User: A tryptophan stands out in this site: a broad aromatic residue on a helix of a putative homing endonuclease from a viral metagenome. I'd like to know what a nanobody needs to hold the surface around it. Here are the sequences, each numbered straight along its own chain.
Target: MEDNDFNSWLAGFWEGEGCISKRKNGTGYVVRISQSLCPGRNVEEMMKKIKNIFGGNITEMKYEKYKTSLLWSIGNRRDVLKFIDTIYLYCQFRNKQLAEALIHYKKYSKYNVYPKRKKEKKIICKDMSNVWEYIRQLIYA
Starting nanobody: QVQLVESGGALVQPGGSLRLSCAASGFTFGLYTMRWYRQAPGKEREWVAGMSGPFGRTSYEDSVKGRFTISRDDARNTVYLQMNSLKPEDTAVYYCNVYYEENYWGQGTQVTVSS

Predicted starting complex, target first:
């Protein structure tokens, strides 16, 4: 939006270094980017910039035979949808993985179908003629 | 089988307007980014505009900003390019594009801006 160069770069970076996967319990998706720390690279600054924009967590990953890596991740609906909205126009190769997450969250925008704790009724989203506009309102309202 | 069919190319005078259409089939249109490219004689094909399916985000090449508008009608599986304030340098074959596992292109439609 304001920085098409950054969003285009982020899309390429995520396509090369990241992933999106469904949670084991089926309730949503997690977006991740991982990159090794290397002398002379601003990996920490880059990860902090991404976290500042999209939220989430940065985790340090240490392995005996490998360089330390940083892992940035987000998993709540709003943050994941905002991230997808930011990069989708610029993605070249992995739109199918992003689309699977969008289909999942579009389904939930019509109803809330996970009764974790019983109260007598489920929360049901109203039917909307333009589901993408509803999702944008959820992200940016 | 992915198919893209452009239409609406014509000869117009400078300052005129033209609306291109691209009818799409063979994929879930509403989930994919649609793009317009153009190729003038002797030049490389260049990106003009794009519009995401989800969220409806748009982006434009600098020389067409404010003059061209991309839009889509998901019910008709059609993407449009409204071109206003046309200039001779807009003369080109205009192509519709989608990436669906690989790049697909239409056959193109000729736009000529000349007195």

Model: That tryptophan is the target's W132. In the starting model, the nanobody's L31 (CDR1) and P54 (CDR2) lie against it. F55 (CDR2) sits among the target's D85, L102, I135, R136 and I139, R57 (CDR2) pairs with D85, and E101 (CDR3) pairs with K96. Poses and binding effects alike are plausible estimates from a structure prediction model; nobody has measured them.

User: Start with F55, then. Does F to W at position 55 leave the target bound more firmly than the starting design does?

Model: No, far less firmly, by prediction. F55 fills a largely greasy patch and its backbone hydrogen-bonds to R136. With W55 the model no longer settles on a trustworthy pose. Tryptophan is also aromatic, so its extra bulk may be the problem. The starting design stays.

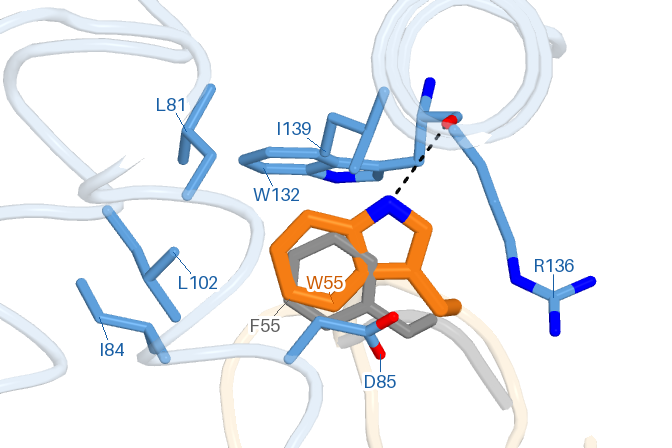
F to W at position 55, with the old side chain gray, the new one orange and the target's residues, including D85, L102, W132 and R136, blue. In every panel, a dashed line is a polar contact in that particular model; some don't hold up in repeat predictions, and the text doesn't count them.

User: Suppose W55 comes with two more CDR swaps, T to S at position 33 and S to K at position 59. Is that likely to hurt the interaction?

Model: Yes, the model expects it to hurt badly. T33 and S59 make only light contact near the target's L89, so they offer little to build on, and the pose is again unreliable. W55 alone is already predicted to do this much harm, so the other two swaps can't be judged here. Nothing is carried forward.

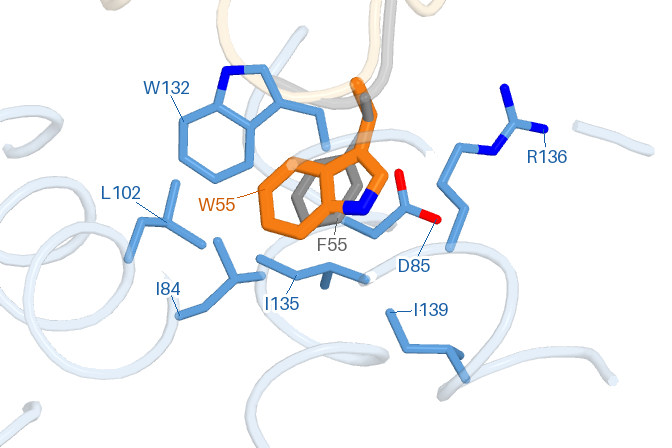
F to W at position 55, laid onto the earlier design's pose near the target's D85, L102, I135 and R136.

User: Next, two CDR2 swaps: S to F at position 52 and R to M at position 57. What is their impact on binding strength?

Model: Predicted binding strength drops sharply. S52 rests on the target's L89, while R57 forms a salt bridge with D85. Methionine has no charge to offer D85, which may matter, but the step doesn't separate that loss from the bulk added at 52. The starting design remains the best design so far.

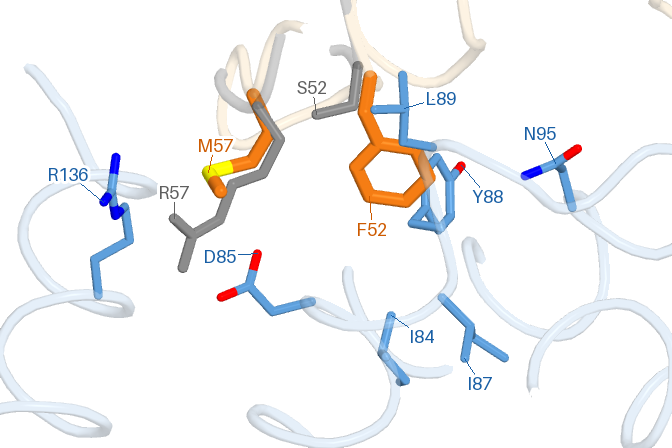
S to F at position 52 and R to M at position 57, laid onto the earlier design's pose near the target's D85, L89 and R136.

User: Over to CDR3. Does binding survive Y to Q at position 99 intact?

Model: Yes, and it is predicted to improve. Y99 lies against the target's Q92 and F93; Q99 keeps both and reaches N95. The nanobody's Y32 also gains contact with N95 and A99. A polar side chain plausibly suits this mixed stretch of loop and helix. This swap stands alone, so the gain is its own, and Q99 is carried forward.

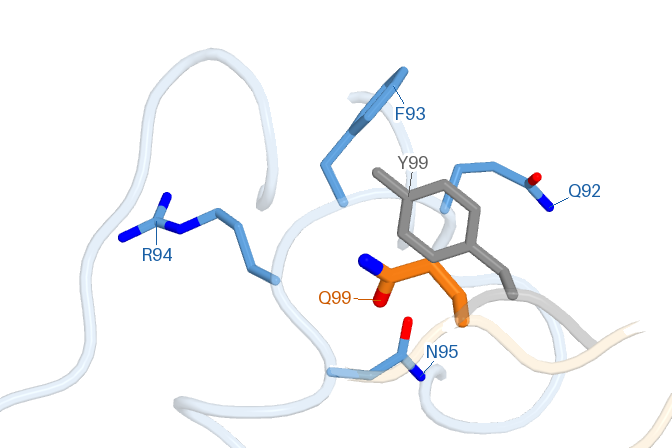
Y to Q at position 99, beside the target's Q92, F93, R94 and N95.

User: With Q99 in place, does T to Q at position 33 in CDR1 bind the target more firmly than the best design so far?

Model: No, much less firmly, according to the model. That is surprising, because Q33 keeps T33's contact with L89 and adds hydrogen bonds to the target's backbone at Y88 and L89. Meanwhile the nanobody's R35 loses its own hydrogen bond to the L89 backbone. The longer side chain may disturb that neighbor, though the contacts don't fully explain so large a fall. T33 stays.

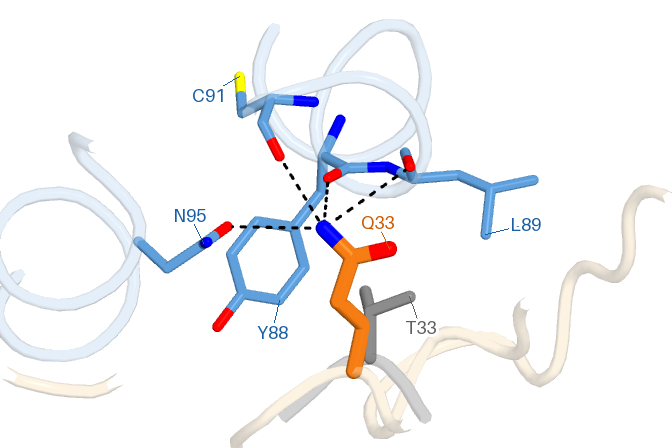
T to Q at position 33, near the target's Y88, L89, C91 and N95.

User: What about three together: F to R at position 55, S to W at position 59 and Q to S at position 99? Are they likely to hurt the interaction?

Model: Yes, severely, the model suggests. F55's greasy contacts give way to a charged side chain placed near the target's own R136, an unpromising match. No dependable pose emerges, and the step can't say how much W59 or S99 contributes. All three are dropped.

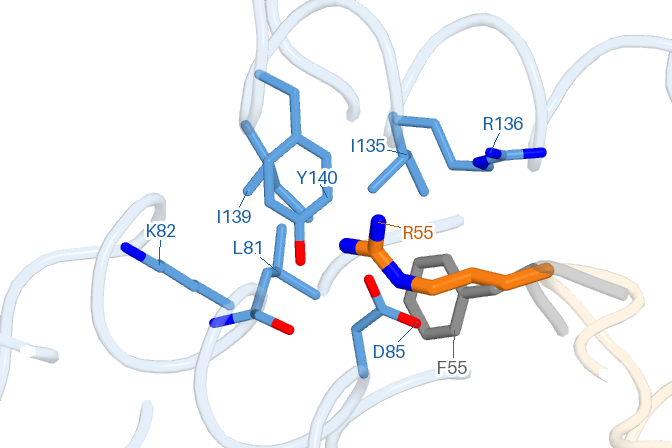
F to R at position 55, laid onto the earlier design's pose near the target's D85, I135, R136 and I139.

User: Then try the opposite charge: F to E at position 55, with Y to N at position 32. What happens to binding strength?

Model: It is predicted to fall steeply. E55 could in principle attract R136, but it would also sit near the target's acidic D85 and give up F55's greasy surface. N32 replaces an aromatic ring that rests on N95 and A99. Either swap might be to blame, and the pose is not credible. The best design so far is unchanged.

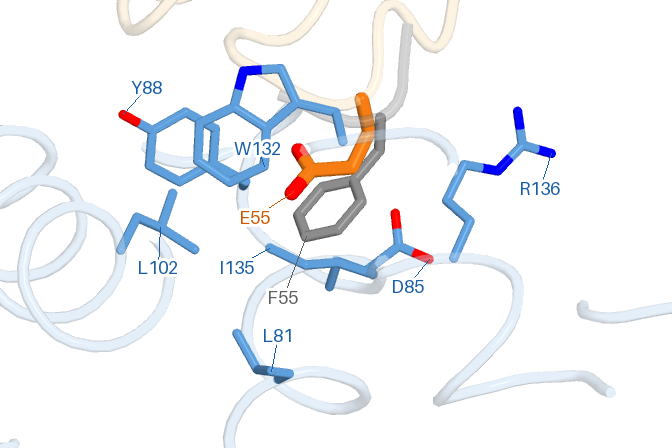
F to E at position 55, laid onto the earlier design's pose near the target's D85, L102, W132 and R136.

User: Does binding survive T to D at position 33, S to L at position 52 and R to N at position 57?

Model: No, it is expected to weaken greatly. T33 and S52 both touch L89, and R57 holds D85 through opposite charges. N57 is neutral, so that salt bridge cannot form. This may be part of the cost, but the three swaps are not tested apart, and the model finds no convincing placement. None is kept.

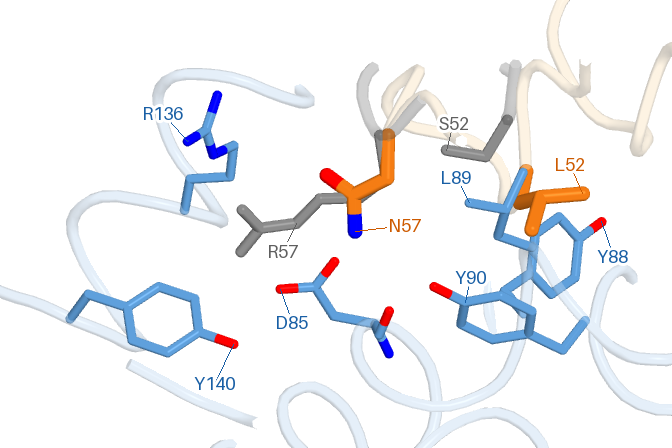
S to L at position 52 and R to N at position 57, laid onto the earlier design's pose near the target's D85, L89, R136 and Y140.

User: A gentler change at 55, perhaps: F to Y, alongside G to W at position 53. Is the target held more firmly?

Model: No, far less firmly, as modelled. G53 only grazes the target's W132, while F55 is buried in contacts. Y55 keeps the ring but adds a polar hydroxyl, and W53 adds a great deal of bulk next door. Either could upset the fit, and the pose is left uncertain. Both positions stay as they were.

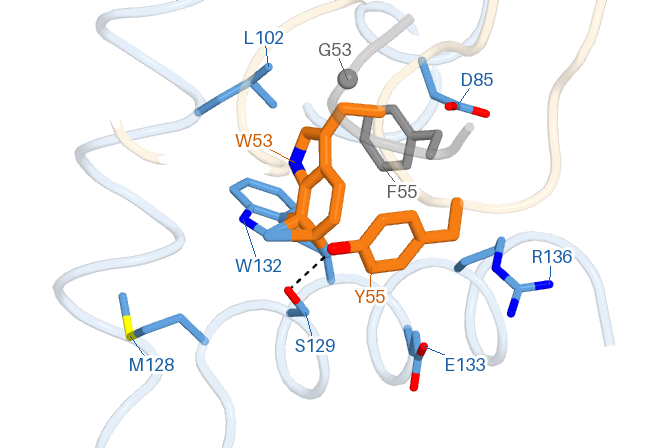
G to W at position 53 and F to Y at position 55, near the target's D85, L102, W132 and R136.

User: In CDR1, is G to L at position 30 with Y to F at position 32 likely to hurt the interaction?

Model: Yes, heavily, by the model's estimate. G30 has only faint contact with W132; Y32 rests on N95 and A99. F32 keeps the ring but loses the hydroxyl, and L30 adds a greasy side chain. Neither change obviously accounts for a drop this large, and the pose is too doubtful to help. Neither is carried forward.

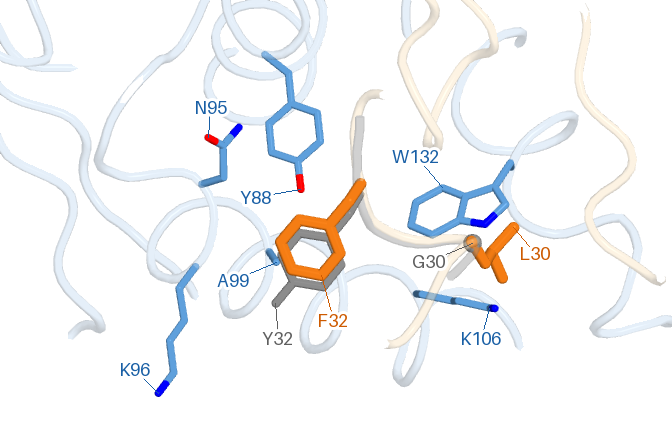
G to L at position 30 and Y to F at position 32, near the target's N95, A99, K106 and W132.

User: And Y to I at position 32, with G to L at position 50? What is the impact on binding strength?

Model: Predicted strength again falls a long way. I32 has no aromatic ring to lay on N95 and A99, and L50 puts bulk where a glycine just brushes L89. Either may contribute, but with no reliable pose the two can't be told apart. The best design so far holds.

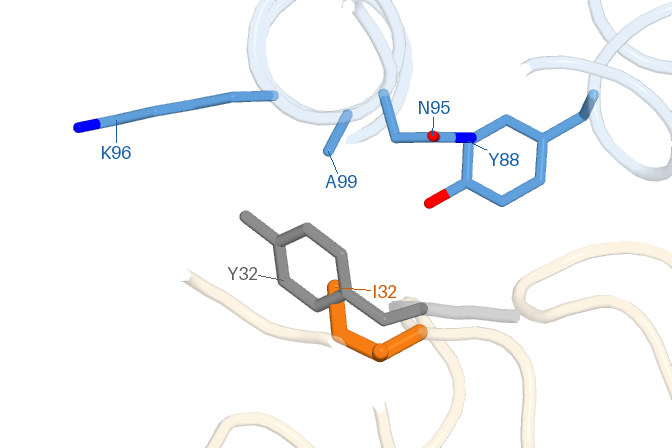
Y to I at position 32, near the target's Y88, N95, K96 and A99.

User: Does binding survive G to L at position 53 and Y to E at position 100 intact?

Model: Yes, and it is predicted to improve. L53 makes no steady contact with the target, and E100 only lightly touches K96, although their opposite charges are compatible. Elsewhere, T33 gains a hydrogen bond to the Y88 backbone and F55 reaches I84 and Y88. The benefit may come through these neighbors, but it belongs to the pair. L53 and E100 are both carried forward.

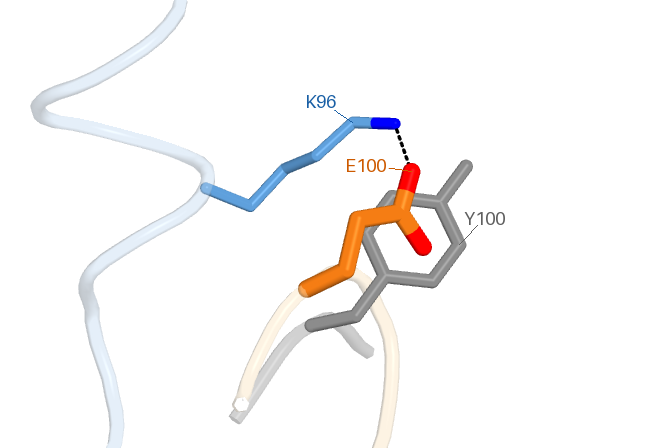
Y to E at position 100, beside the target's K96.

User: From there, do Y to F at position 32, E to R at position 101 and N to L at position 103 make binding firmer?

Model: No, less firm, on the model's reading. F32 keeps A99 but loses N95. R101 gives up E101's salt bridge with K96, and two positive charges now face each other, a likely weakness. Q99 also loses its contacts with F93 and N95. The blame is shared among three swaps, and all are set aside.

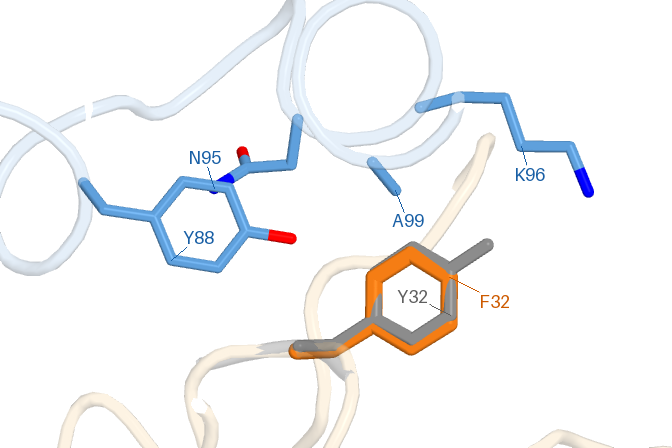
Y to F at position 32, near the target's Y88, N95, K96 and A99.

User: Consider G to D at position 30, Q to S at position 99 and E to R at position 100. Are these likely to hurt the interaction?

Model: No, together they should help. D30 forms a salt bridge with K106 and hydrogen bonds with W132, also resting against it. S99 keeps only Q92. R100 sits near the like-charged K96, yet its backbone hydrogen-bonds with the backbones of N95 and K96. D30's new contacts look like the likeliest source of the gain, but the step doesn't isolate them. All three swaps are carried forward.

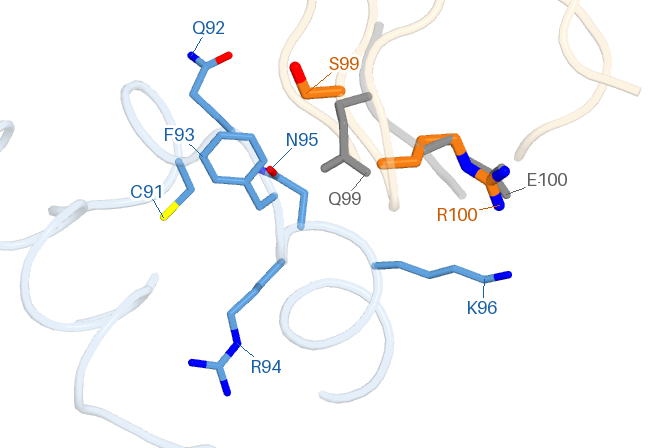
Q to S at position 99 and E to R at position 100, near the target's Q92, F93, N95 and K96.

User: What do D to N at position 30 and R to H at position 57 do to binding strength?

Model: They are predicted to lower it. N30 is neutral and loses every steady contact D30 had with K106 and W132. H57 keeps a hydrogen bond to D85 but not R57's salt bridge or its bond to Y140. L31 and P54 also come away from W132. Lost charge pairing is a reasonable suspect at both positions, though their shares are unknown. D30 and R57 remain.

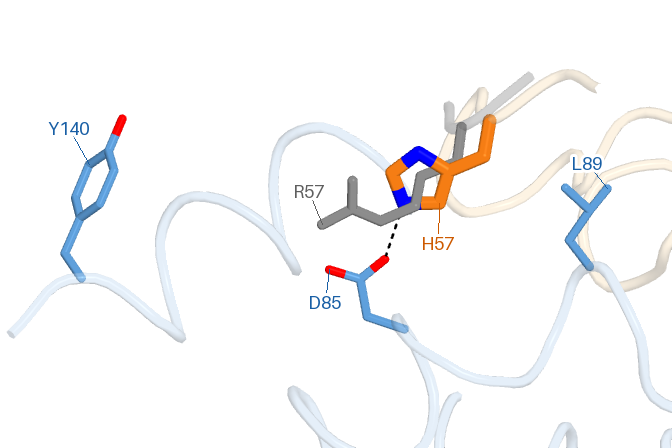
R to H at position 57, near the target's D85, L89 and Y140.

User: Does binding survive Y to H at position 32, P to I at position 54 and E to L at position 101?

Model: No, it weakens drastically in the prediction. The three original residues cover separate areas: Y32 on N95 and A99, P54 on Y88, L102 and W132, and E101 on K96. L101 can't complement K96's charge, which may hurt, but the step can't rank the three losses. The pose is unconvincing, and the best design so far stands.

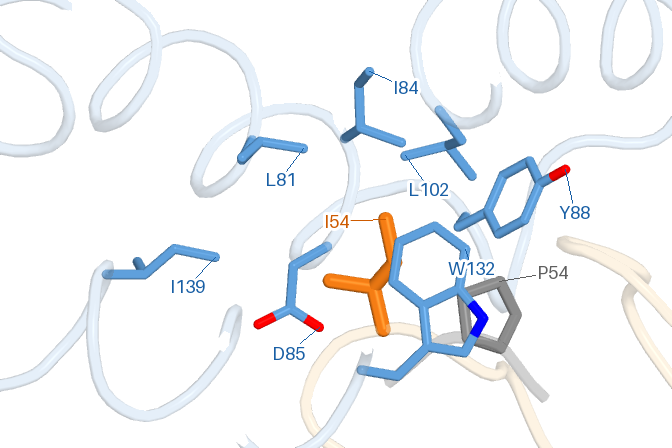
P to I at position 54, laid onto the earlier design's pose near the target's Y88, L102, W132 and I139.

User: Now R57 by itself: does R to L at position 57 hold the target more firmly?

Model: No, far less firmly, by prediction. R57 pairs with D85 and hydrogen-bonds to Y140; leucine can do neither. Here the swap is alone, so the predicted loss is its own, and missing charge and polarity are the natural explanation. R57 stays.

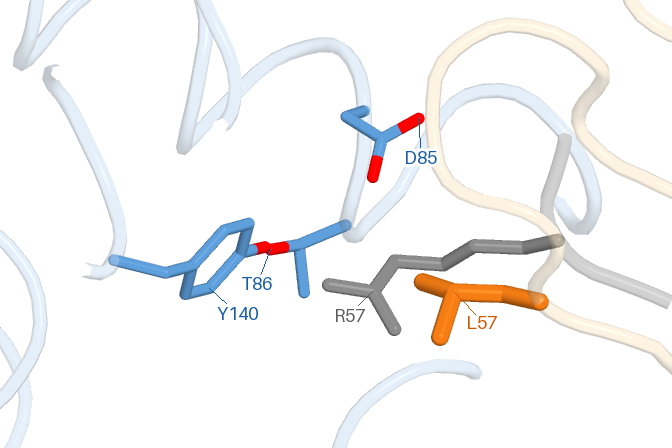
R to L at position 57, near the target's D85, T86 and Y140.

User: So which design comes out on top overall?

Model: The one carrying D30, L53, S99 and R100, predicted to bind far better than the starting design.
Best design: QVQLVESGGALVQPGGSLRLSCAASGFTFDLYTMRWYRQAPGKEREWVAGMSLPFGRTSYEDSVKGRFTISRDDARNTVYLQMNSLKPEDTAVYYCNVSREENYWGQGTQVTVSS

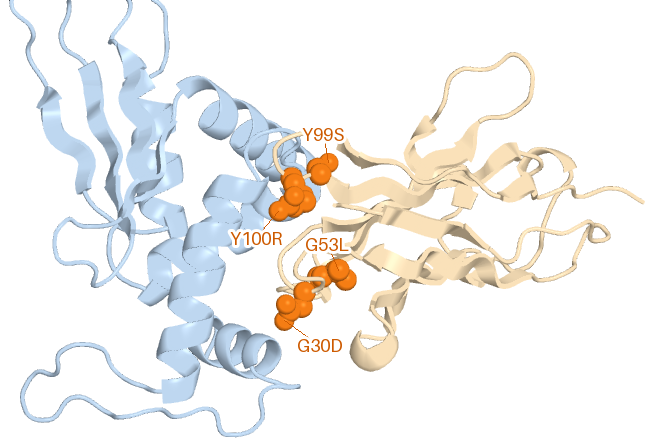
The whole complex, with the target pale blue, the nanobody pale orange, and the side chains that differ from the start shown as orange spheres.

User: What does this target want from a binder, then?

Model: The predictions favor a phenylalanine at 55, set among I84, D85, Y88, L102 and R136. Tryptophan fails there even alone; tyrosine, arginine and glutamate fail only in company, so their verdicts are less certain. They also favor arginine at 57 to answer D85: leucine alone is costly, and no step that replaces this arginine does well.

At 33, small threonine looks better than longer glutamine. At 30, an acid facing K106 and W132 looks promising, though its gain is shared. Keeping Y32 on N95 and A99, P54 against W132, and E101 near K96 seems prudent, but none of these is tested alone.

Position 99 favors a polar side chain: glutamine beats tyrosine on its own, while serine appears in both a winning and a losing set. Position 100 tolerates either charge, in combination. What to avoid, on these predictions, is extra bulk at 55, loss of the positive charge at 57, and, more tentatively, a positive or greasy side chain at 101 facing K96.